Researcher: The binder covers a patch of strands and neighbouring loops on a Streptomyces Ig-like domain (Group 3), where hydrophobic side chains lie among charged ones.

The target sequence: MFMPLVLTAALAGTLACAPAPTPTLSVSPAGARPGQTVTLTLTGCADPSQGGRAEGRLVGDGSTAHTPVEPVELTPVKPGSTTLTGTTVVTPGGGHTVYAVCADNPQQVTETDLHR

The starting 94-residue minibinder: NLEVELDQPLKVDDDRALSAAAFAISFVVYQKLKEKYGATSYRAVLIQDEDDPNLYELIIDYVVDGEVRRAIAYTRVVEENGEYVLRVLRVEEQ

Folding the sequences together gives this model.
């Protein structure tokens, strides 16, 4: 069948078009302590130009939300970059989980743990 | 009331999932406030009701032209299709 040769190219294209990955959040440097600055990096957004946001646990006692980092907007490293970054400060309290969303799909939350 | 629609249910099987759901809702509410008022920043906190453990207020303080304003998303943990999800009942602007 002459069509199988075209399908071979389509199979290669299928592998190159892997399903859109769950966004991935990372923190650098590892082991940052309260008061130190970290860089948060978010990759895998469908439309990185819309940016994203990162912060930690929102559950509180009604006085103040305490997250392990100050909330931060994530923006492309450079115009057109698929990598979003933001710098923030590690805070005392709240635990060690940081959550992030791509603005293009805010119901898909990704997370990472601070390495303390 | 601010109209907010979520495309999919936000599953809440544990405290991490509850925090993630609250984060997602707060960001969606903020996107509406940004669109409607030009809000430039926000902070949120999820507070469990004192009497009903399934009710939560998501308090969202946002900034418009240098002034802090407040919206509250009233939410409830409900069982749907054998799963626990966090549903937005309404969002009130203060």
């Amino acid at each position: 069948m002459f069509m199988p040769l075209v399908l071979t190219a389509a199979l290669a294209g299928t592998l190159a078009c892997a399903p859109a990955p769950t966004p991935t959040l990372s923190v650098s440097p590892a082991g940052a302590r309260p008061g130190q600055t970290v860089t948060l990096t978010l990759t895998g957004c469908a439309d990185p130009s819309q940016g994203g946001r990162a912060e930690g646990r929102l559950v509180g006692d009604g006085s103040t939300a305490h997250t392990p980092v100050e909330p931060v907007e994530l923006t492309p490293v450079k115009p057109g970059s698929t990598t979003l970054t933001g710098t923030t400060v590690v805070t005392p309290g709240g635990g060690h989980t940081v959550y992030a969303v791509c603005a293009d799909n805010p119901q898909q939350v990704t997370e990472t743990d601070l390495h303390r | 009331n601010l109209e907010v629609e979520l495309d999919q249910p936000l599953k809440v099987d544990d405290d991490r999932a509850l925090s993630a759901a609250a984060f997602a809702i707060s960001f969606v509410v903020y996107q509406k406030l940004k669109e409607k008022y030009g809000a430039t920043s926000y902070r949120a906190v999820l507070i469990q009701d004192e009497d009903d453990p399934n009710l939560y207020e998501l308090i969202i303080d946002y900034v418009v032209d240098g002034e802090v304003r407040r919206a509250i998303a009233y939410t409830r943990v409900v069982e749907e299709n054998g799963e626990y999800v966090l549903r937005v009942l309404r969002v009130e602007e203060q």

Modeller: The binder meets that surface mainly through helix 1 and strands 1 and 2. All structures and outcomes here are computed predictions, not assay measurements.

Researcher: In helix 1, Phe23 lies against target Arg53, Glu55, Tyr99, Ala100, Val101 and Val109, and Phe27 against Arg53, Val101, Ala103 and Pro106. Strand 2's Val45 touches target Ala65. Is predicted binding preserved, improved or reduced following p.Phe23Thr + p.Phe27Trp + p.Val45Tyr?

Modeller: Greatly reduced. Thr23 hydrogen-bonds to target Glu55 but covers less surface, Trp27 shifts toward target Gly52 and Glu73, and Tyr45 still touches Ala65. Lost aromatic packing may be responsible, though no change is isolated.

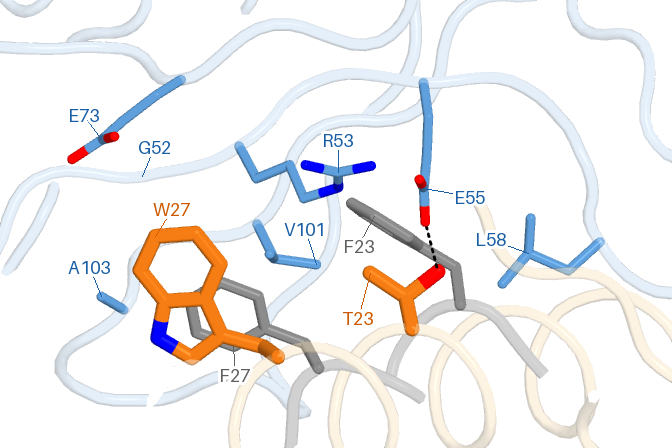
The p.Phe23Thr + p.Phe27Trp changes (old side chains gray, new orange) near target Arg53, Glu55 and Val101 (blue). The close-ups each come from a single predicted structure, whose polar contacts are dashed; the text follows the consensus of the predictions, so the two can differ.

Researcher: Helix residue Ser19 touches target Arg57 and Tyr99. Is p.Ser19Asp expected to enhance or reduce affinity?

Modeller: Neither. Aspartate keeps both contacts without forming a salt bridge to Arg57, so its charge apparently adds little.

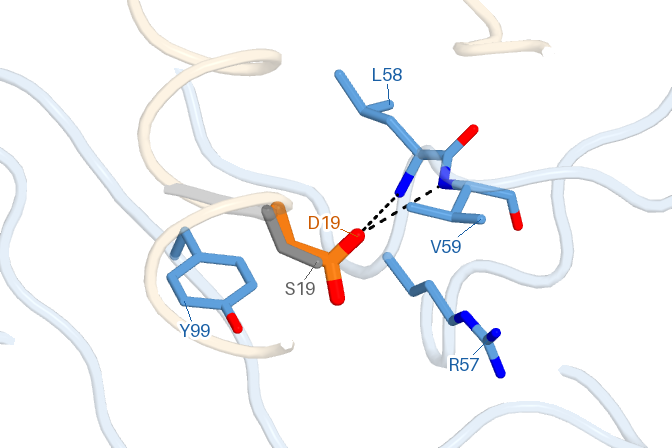
The p.Ser19Asp change near target Arg57 and Tyr99.

Researcher: Helix residue Ala24 grazes target Pro106, Gln107 and Val109. Is p.Ala24Ser predicted to bind more tightly than the parent sequence?

Modeller: Yes, more tightly, and it joins the parent sequence. Serine hydrogen-bonds to the Pro106 backbone, probably securing that loop with little added bulk.

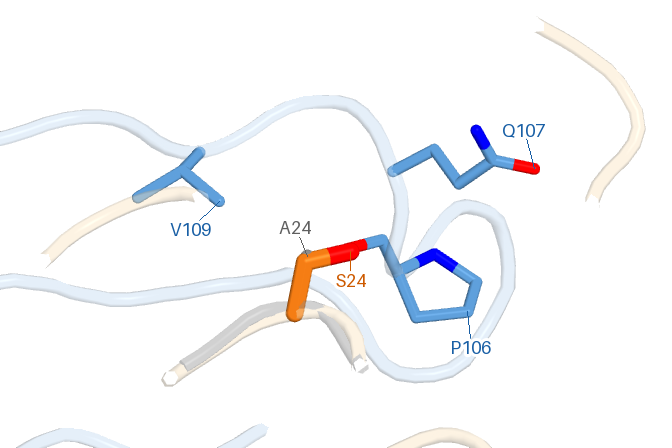
The p.Ala24Ser change near target Pro106, Gln107 and Val109.

Researcher: Binder Phe23 spans the target strands carrying Glu55 and Val101. Could p.Phe23Tyr weaken the interaction?

Modeller: Yes, it is predicted to weaken it severely. No reliable binding arrangement emerges, so I can only infer that the pocket accommodates an extra hydroxyl poorly.

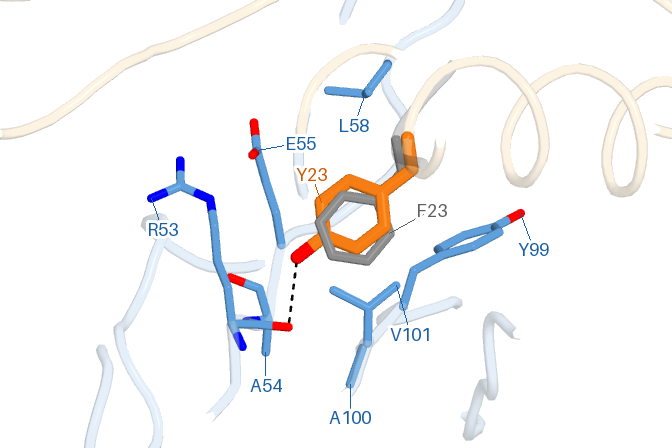
The p.Phe23Tyr change near target Glu55, Tyr99 and Val101.

Researcher: Strand 2's Tyr42 rests against target Arg53, hydrogen-bonding through both backbone and side chain. Does p.Tyr42Phe lose predicted affinity?

Modeller: Yes, a great deal. The packing and backbone bond survive, which points to the hydroxyl's bond as important.

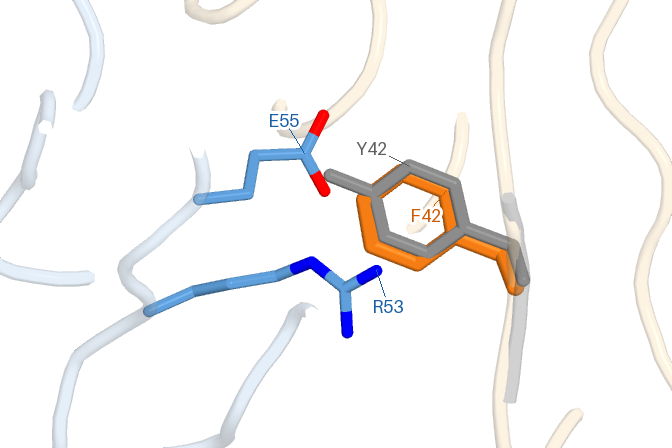
The p.Tyr42Phe change near target Arg53 and Glu55.

Researcher: Helix residue Ser26 brushes target Leu58, while binder Phe27 and Tyr42 both contact target Arg53. Characterise the outcome of p.Ser26Glu + p.Phe27His + p.Tyr42Asp.

Modeller: Severely impaired predicted binding, with no dependable pose. Replacing two large rings with more polar groups plausibly undoes the packing, but the effects cannot be separated.

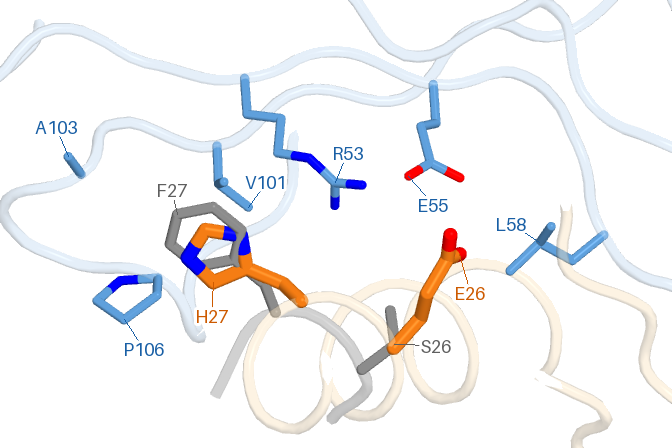
The p.Ser26Glu + p.Phe27His changes near target Arg53, Leu58 and Pro106.

Researcher: Helix residue Arg16 bonds to target Tyr99 and Glu111. In strand 2, Tyr42 holds target Arg53, and Leu46 pairs backbones with target Leu58 and Gly60. Is predicted binding preserved following p.Arg16Leu + p.Tyr42Arg + p.Leu46Glu?

Modeller: No, reduced. Leu16 touches target Arg57, Arg42 only grazes target Pro71, and Glu46 has no stable partner. Losing several polar anchors together probably explains it.

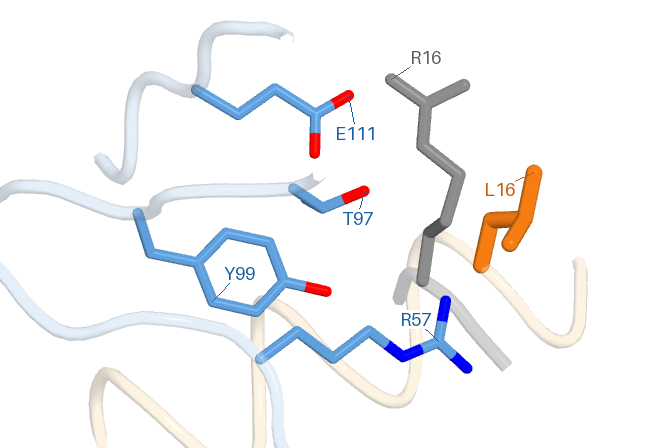
The p.Arg16Leu change near target Arg57, Tyr99 and Glu111.

Researcher: Helix residue Ala20 touches target Tyr99 and Val109. Changing it alongside the Glu111 and Arg53 partners gives p.Arg16Asn + p.Ala20Phe + p.Tyr42Trp. Is that expected to enhance or reduce affinity?

Modeller: To reduce it sharply. Asn16 and Phe20 contact target Tyr99, but Trp42 leaves Arg53, the binder shifts, and several contacts with target Gln107 disappear. The larger rings may not fit the original pose.

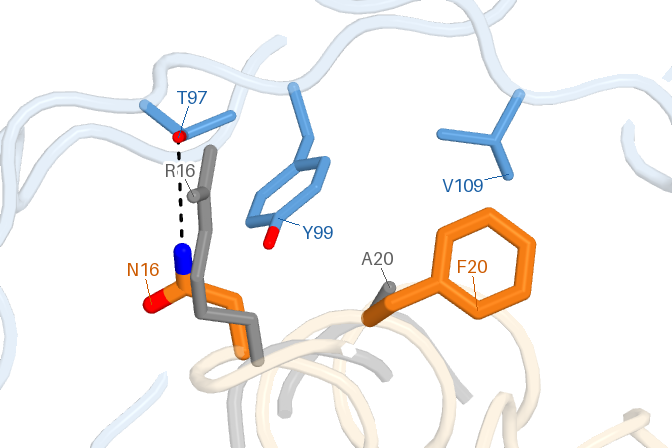
The p.Arg16Asn + p.Ala20Phe changes near target Tyr99 and Val109, with the old binder overlaid on the new pose.

Researcher: Binder loop residue Leu10 touches target Gln107. Is p.Leu10Lys predicted to bind more tightly than the parent sequence?

Modeller: No, less tightly. Lysine bonds to the Gln107 backbone, but binder Asp7 loses its bond to that residue, apparently a poor trade.

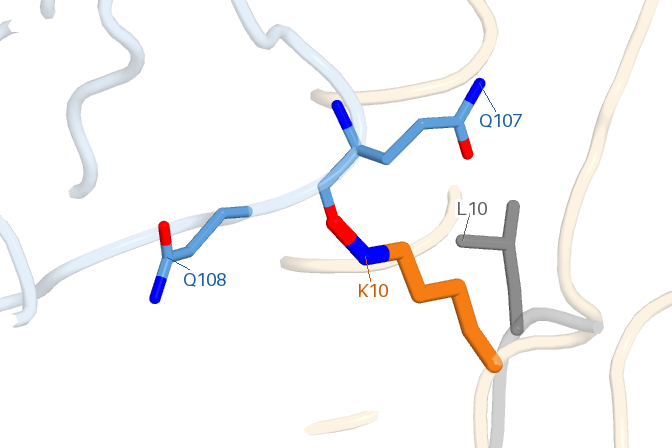
The p.Leu10Lys change near target Gln107 and Gln108.

Researcher: Helix residue Leu18 skims target Val59, Ser24 bonds to target Pro106, and Val45 touches target Ala65. Could p.Leu18Gln + p.Ser24Leu + p.Val45Tyr weaken the interaction?

Modeller: Yes, a large loss is predicted. Gln18 and Tyr45 make little contact. Leu24 swaps the hydrogen bond for packing, and its bulk may explain why strand 1 loses bonds to target Gln107.

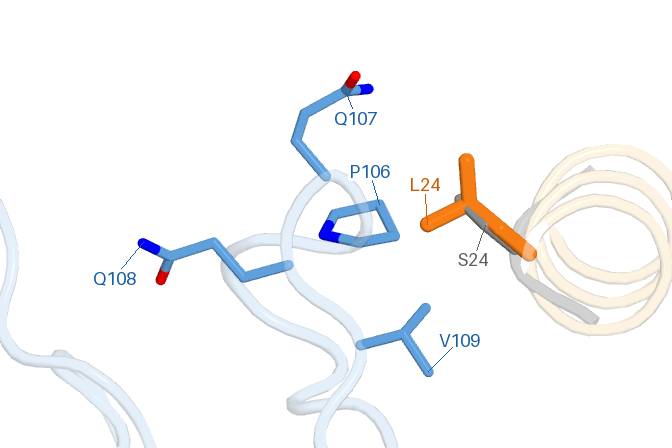
The p.Ser24Leu change near target Pro106, Gln107 and Val109.

Researcher: Strand 1's Leu6 touches target Gln107, Ser24 holds target Pro106, and Leu46 lies against target Val59. Does p.Leu6Phe + p.Ser24Ala + p.Leu46Ile lose predicted affinity?

Modeller: Yes, affinity is lost in the prediction. Phe6 and Ile46 retain the old contacts, but Ala24 cannot bond to Pro106. The earlier serine trial suggests that this reversal contributes.

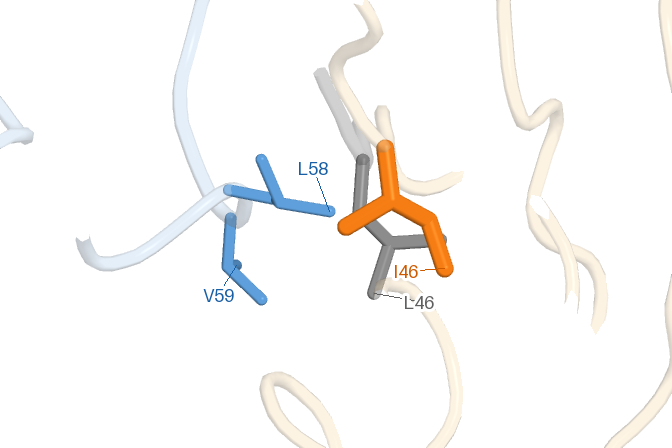
The p.Leu46Ile change near target Leu58 and Val59.

Researcher: Strand 2's Arg43 forms a salt bridge with target Glu70 and touches Pro71. Characterise the outcome of p.Arg43His.

Modeller: Impaired predicted binding. Histidine loses both contacts and merely brushes target Arg53. Being mostly uncharged, it probably suits the neighbourhood of Glu70 less well.

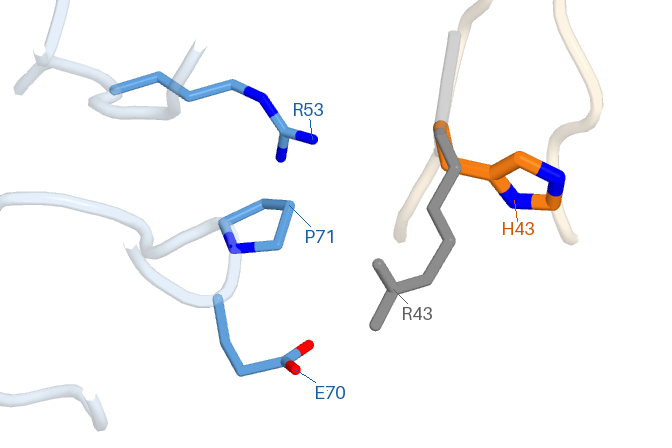
The p.Arg43His change near target Arg53, Glu70 and Pro71.

Researcher: Binder Val12, in a loop, and Asp61, in strand 3, lack stable target contacts, while Arg16 bonds to target Tyr99 and Glu111. Is predicted binding preserved, improved or reduced following p.Val12Gly + p.Arg16Lys + p.Asp61Asn?

Modeller: Improved, and all three join the parent sequence. Lys16 keeps both bonds and also lies against Tyr99, while binder Gln8 engages target Gln107 through its side chain. These adjustments may help, but no single change can be credited.

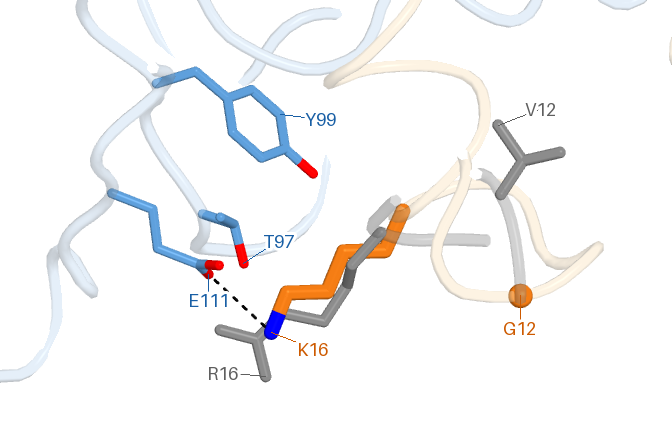
The p.Val12Gly + p.Arg16Lys changes, shown with target Tyr99 and Glu111.

Researcher: Helix residue Gln31 bonds to target Ala103's backbone. In strand 2, Ala44 grazes target Glu55 and Leu58, and Ile47 covers target Gly60, Gly62 and Ser63. Is p.Gln31Ser + p.Ala44Thr + p.Ile47Leu expected to enhance or reduce affinity?

Modeller: To reduce it. Ser31 seems too short for that bond, Thr44 adds no contact, and Leu47 retains only Gly62. Either loss could matter.

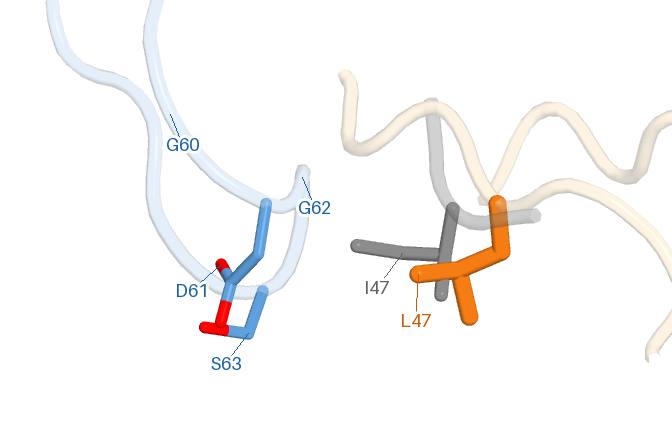
The p.Ile47Leu change near target Gly60, Gly62 and Ser63.

Researcher: Binder Ser19, Ala20 and Phe23 all touch target Tyr99. Is p.Ser19Glu + p.Ala20Met + p.Phe23Gln predicted to bind more tightly than the parent sequence?

Modeller: No, far less tightly. Glu19 and Met20 add packing, and Gln23 bonds to target Gly56's backbone but abandons Arg53 and Val101. Losing the ring is a likely contributor.

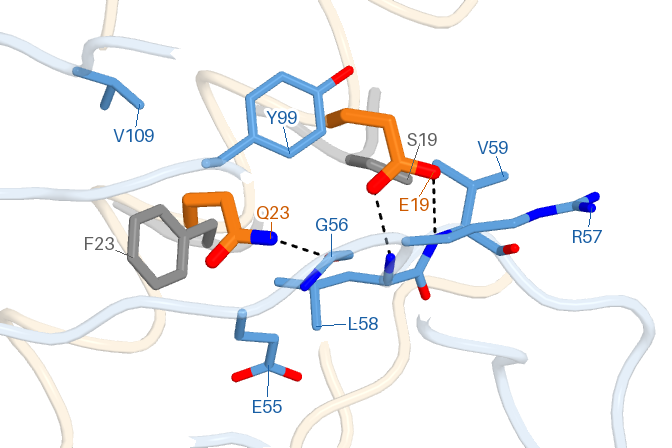
The p.Ser19Glu + p.Phe23Gln changes near target Gly56, Leu58 and Tyr99.

Researcher: Binder Ser19 now also bonds to the backbone of target Leu58 and Val59. Could p.Ser19Gln weaken the interaction?

Modeller: Unlikely; predicted binding stays similar. Glutamine keeps the Leu58 bond and leans on that residue, perhaps offsetting the lost Val59 bond. The parent sequence keeps serine.

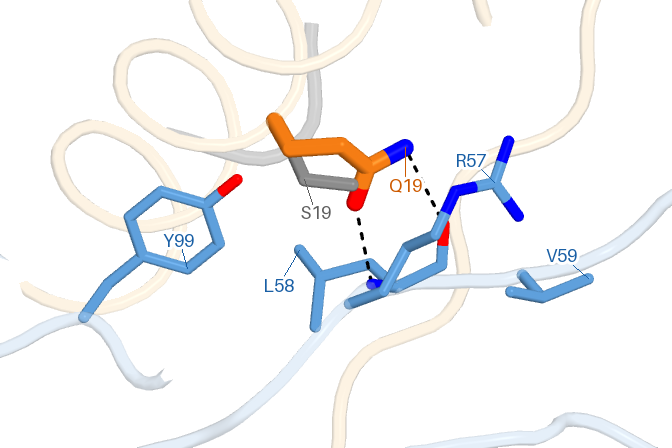
The p.Ser19Gln change near target Arg57, Leu58 and Val59.

Researcher: Binder Ser24 bonds to target Pro106's backbone. Does p.Ser24Gln lose predicted affinity?

Modeller: Yes, heavily. Glutamine keeps the bond and adds packing, yet binder Leu6, Asp7 and Gln8 lose contacts with target Gln107. As with leucine here, bulk probably crowds strand 1 away.

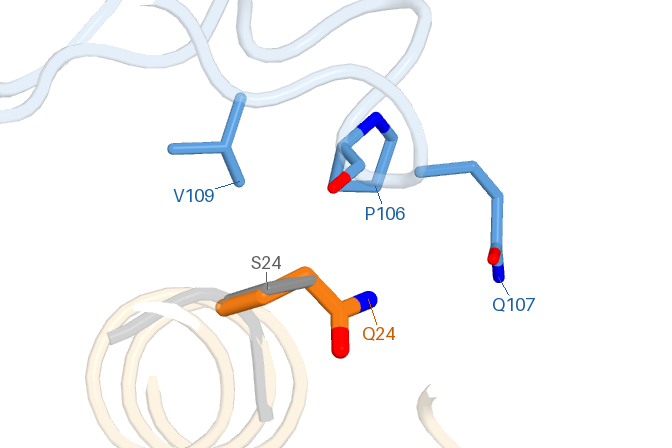
The p.Ser24Gln change near target Pro106, Gln107 and Val109.

Researcher: Binder Arg43 pairs with target Glu70 and touches Pro71. Characterise the outcome of p.Arg43Lys.

Modeller: Essentially unchanged predicted binding, so arginine stays. Lysine only skims target Arg53 and Pro71, without the salt bridge. Contacts don't explain why it outperforms histidine, though positive charge alone may suffice.

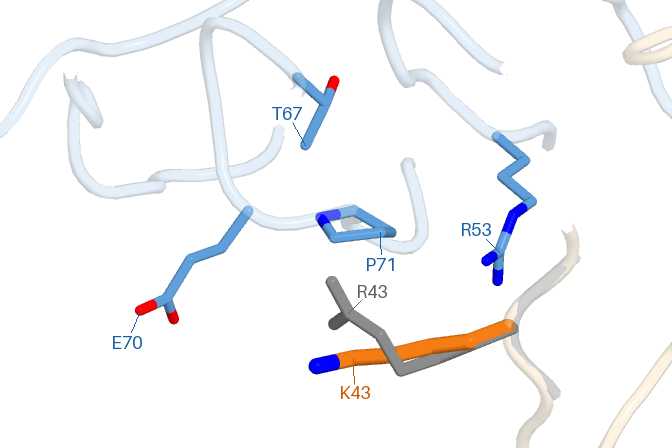
The p.Arg43Lys change near target Arg53, Glu70 and Pro71.

Researcher: Which design is best overall?

Modeller: The one carrying p.Val12Gly + p.Arg16Lys + p.Ala24Ser + p.Asp61Asn. It has a confidently modelled interface and is predicted to bind far better than the start.

Its sequence: NLEVELDQPLKGDDDKALSAAAFSISFVVYQKLKEKYGATSYRAVLIQDEDDPNLYELIINYVVDGEVRRAIAYTRVVEENGEYVLRVLRVEEQ

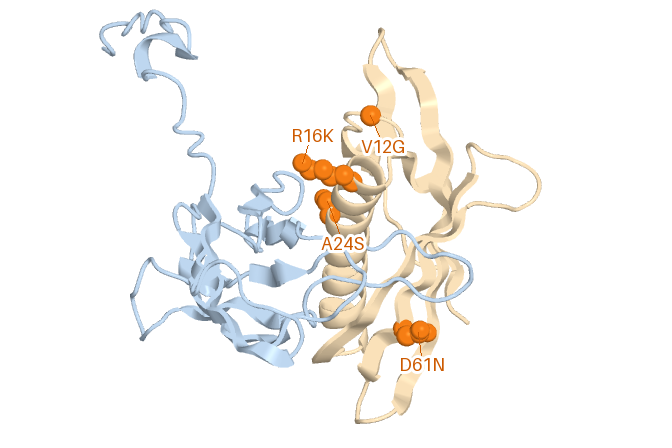
The final complex, with the target pale blue, the binder pale orange and changed side chains as orange spheres.

Researcher: What does this target want from a binder?

Modeller: The predictions favor phenylalanine at binder position 23, spanning the target strands, tyrosine at 42, bonding to target Arg53, and a small hydrogen-bond donor, serine, at 24, facing target Pro106. They also favor leucine over lysine at 10 and positive charge at 43, while 19 tolerates aspartate or glutamine.

Combined changes give weaker support for keeping Phe27, Gln31, a positive residue at 16 near target Glu111, and hydrophobic residues at 46 and 47 along the target's Leu58 to Ser63 loop.

They argue against polar groups at 23, removing the hydroxyl at 42, bulk at 24, and new contacts that cost strand 1 its hold on target Gln107.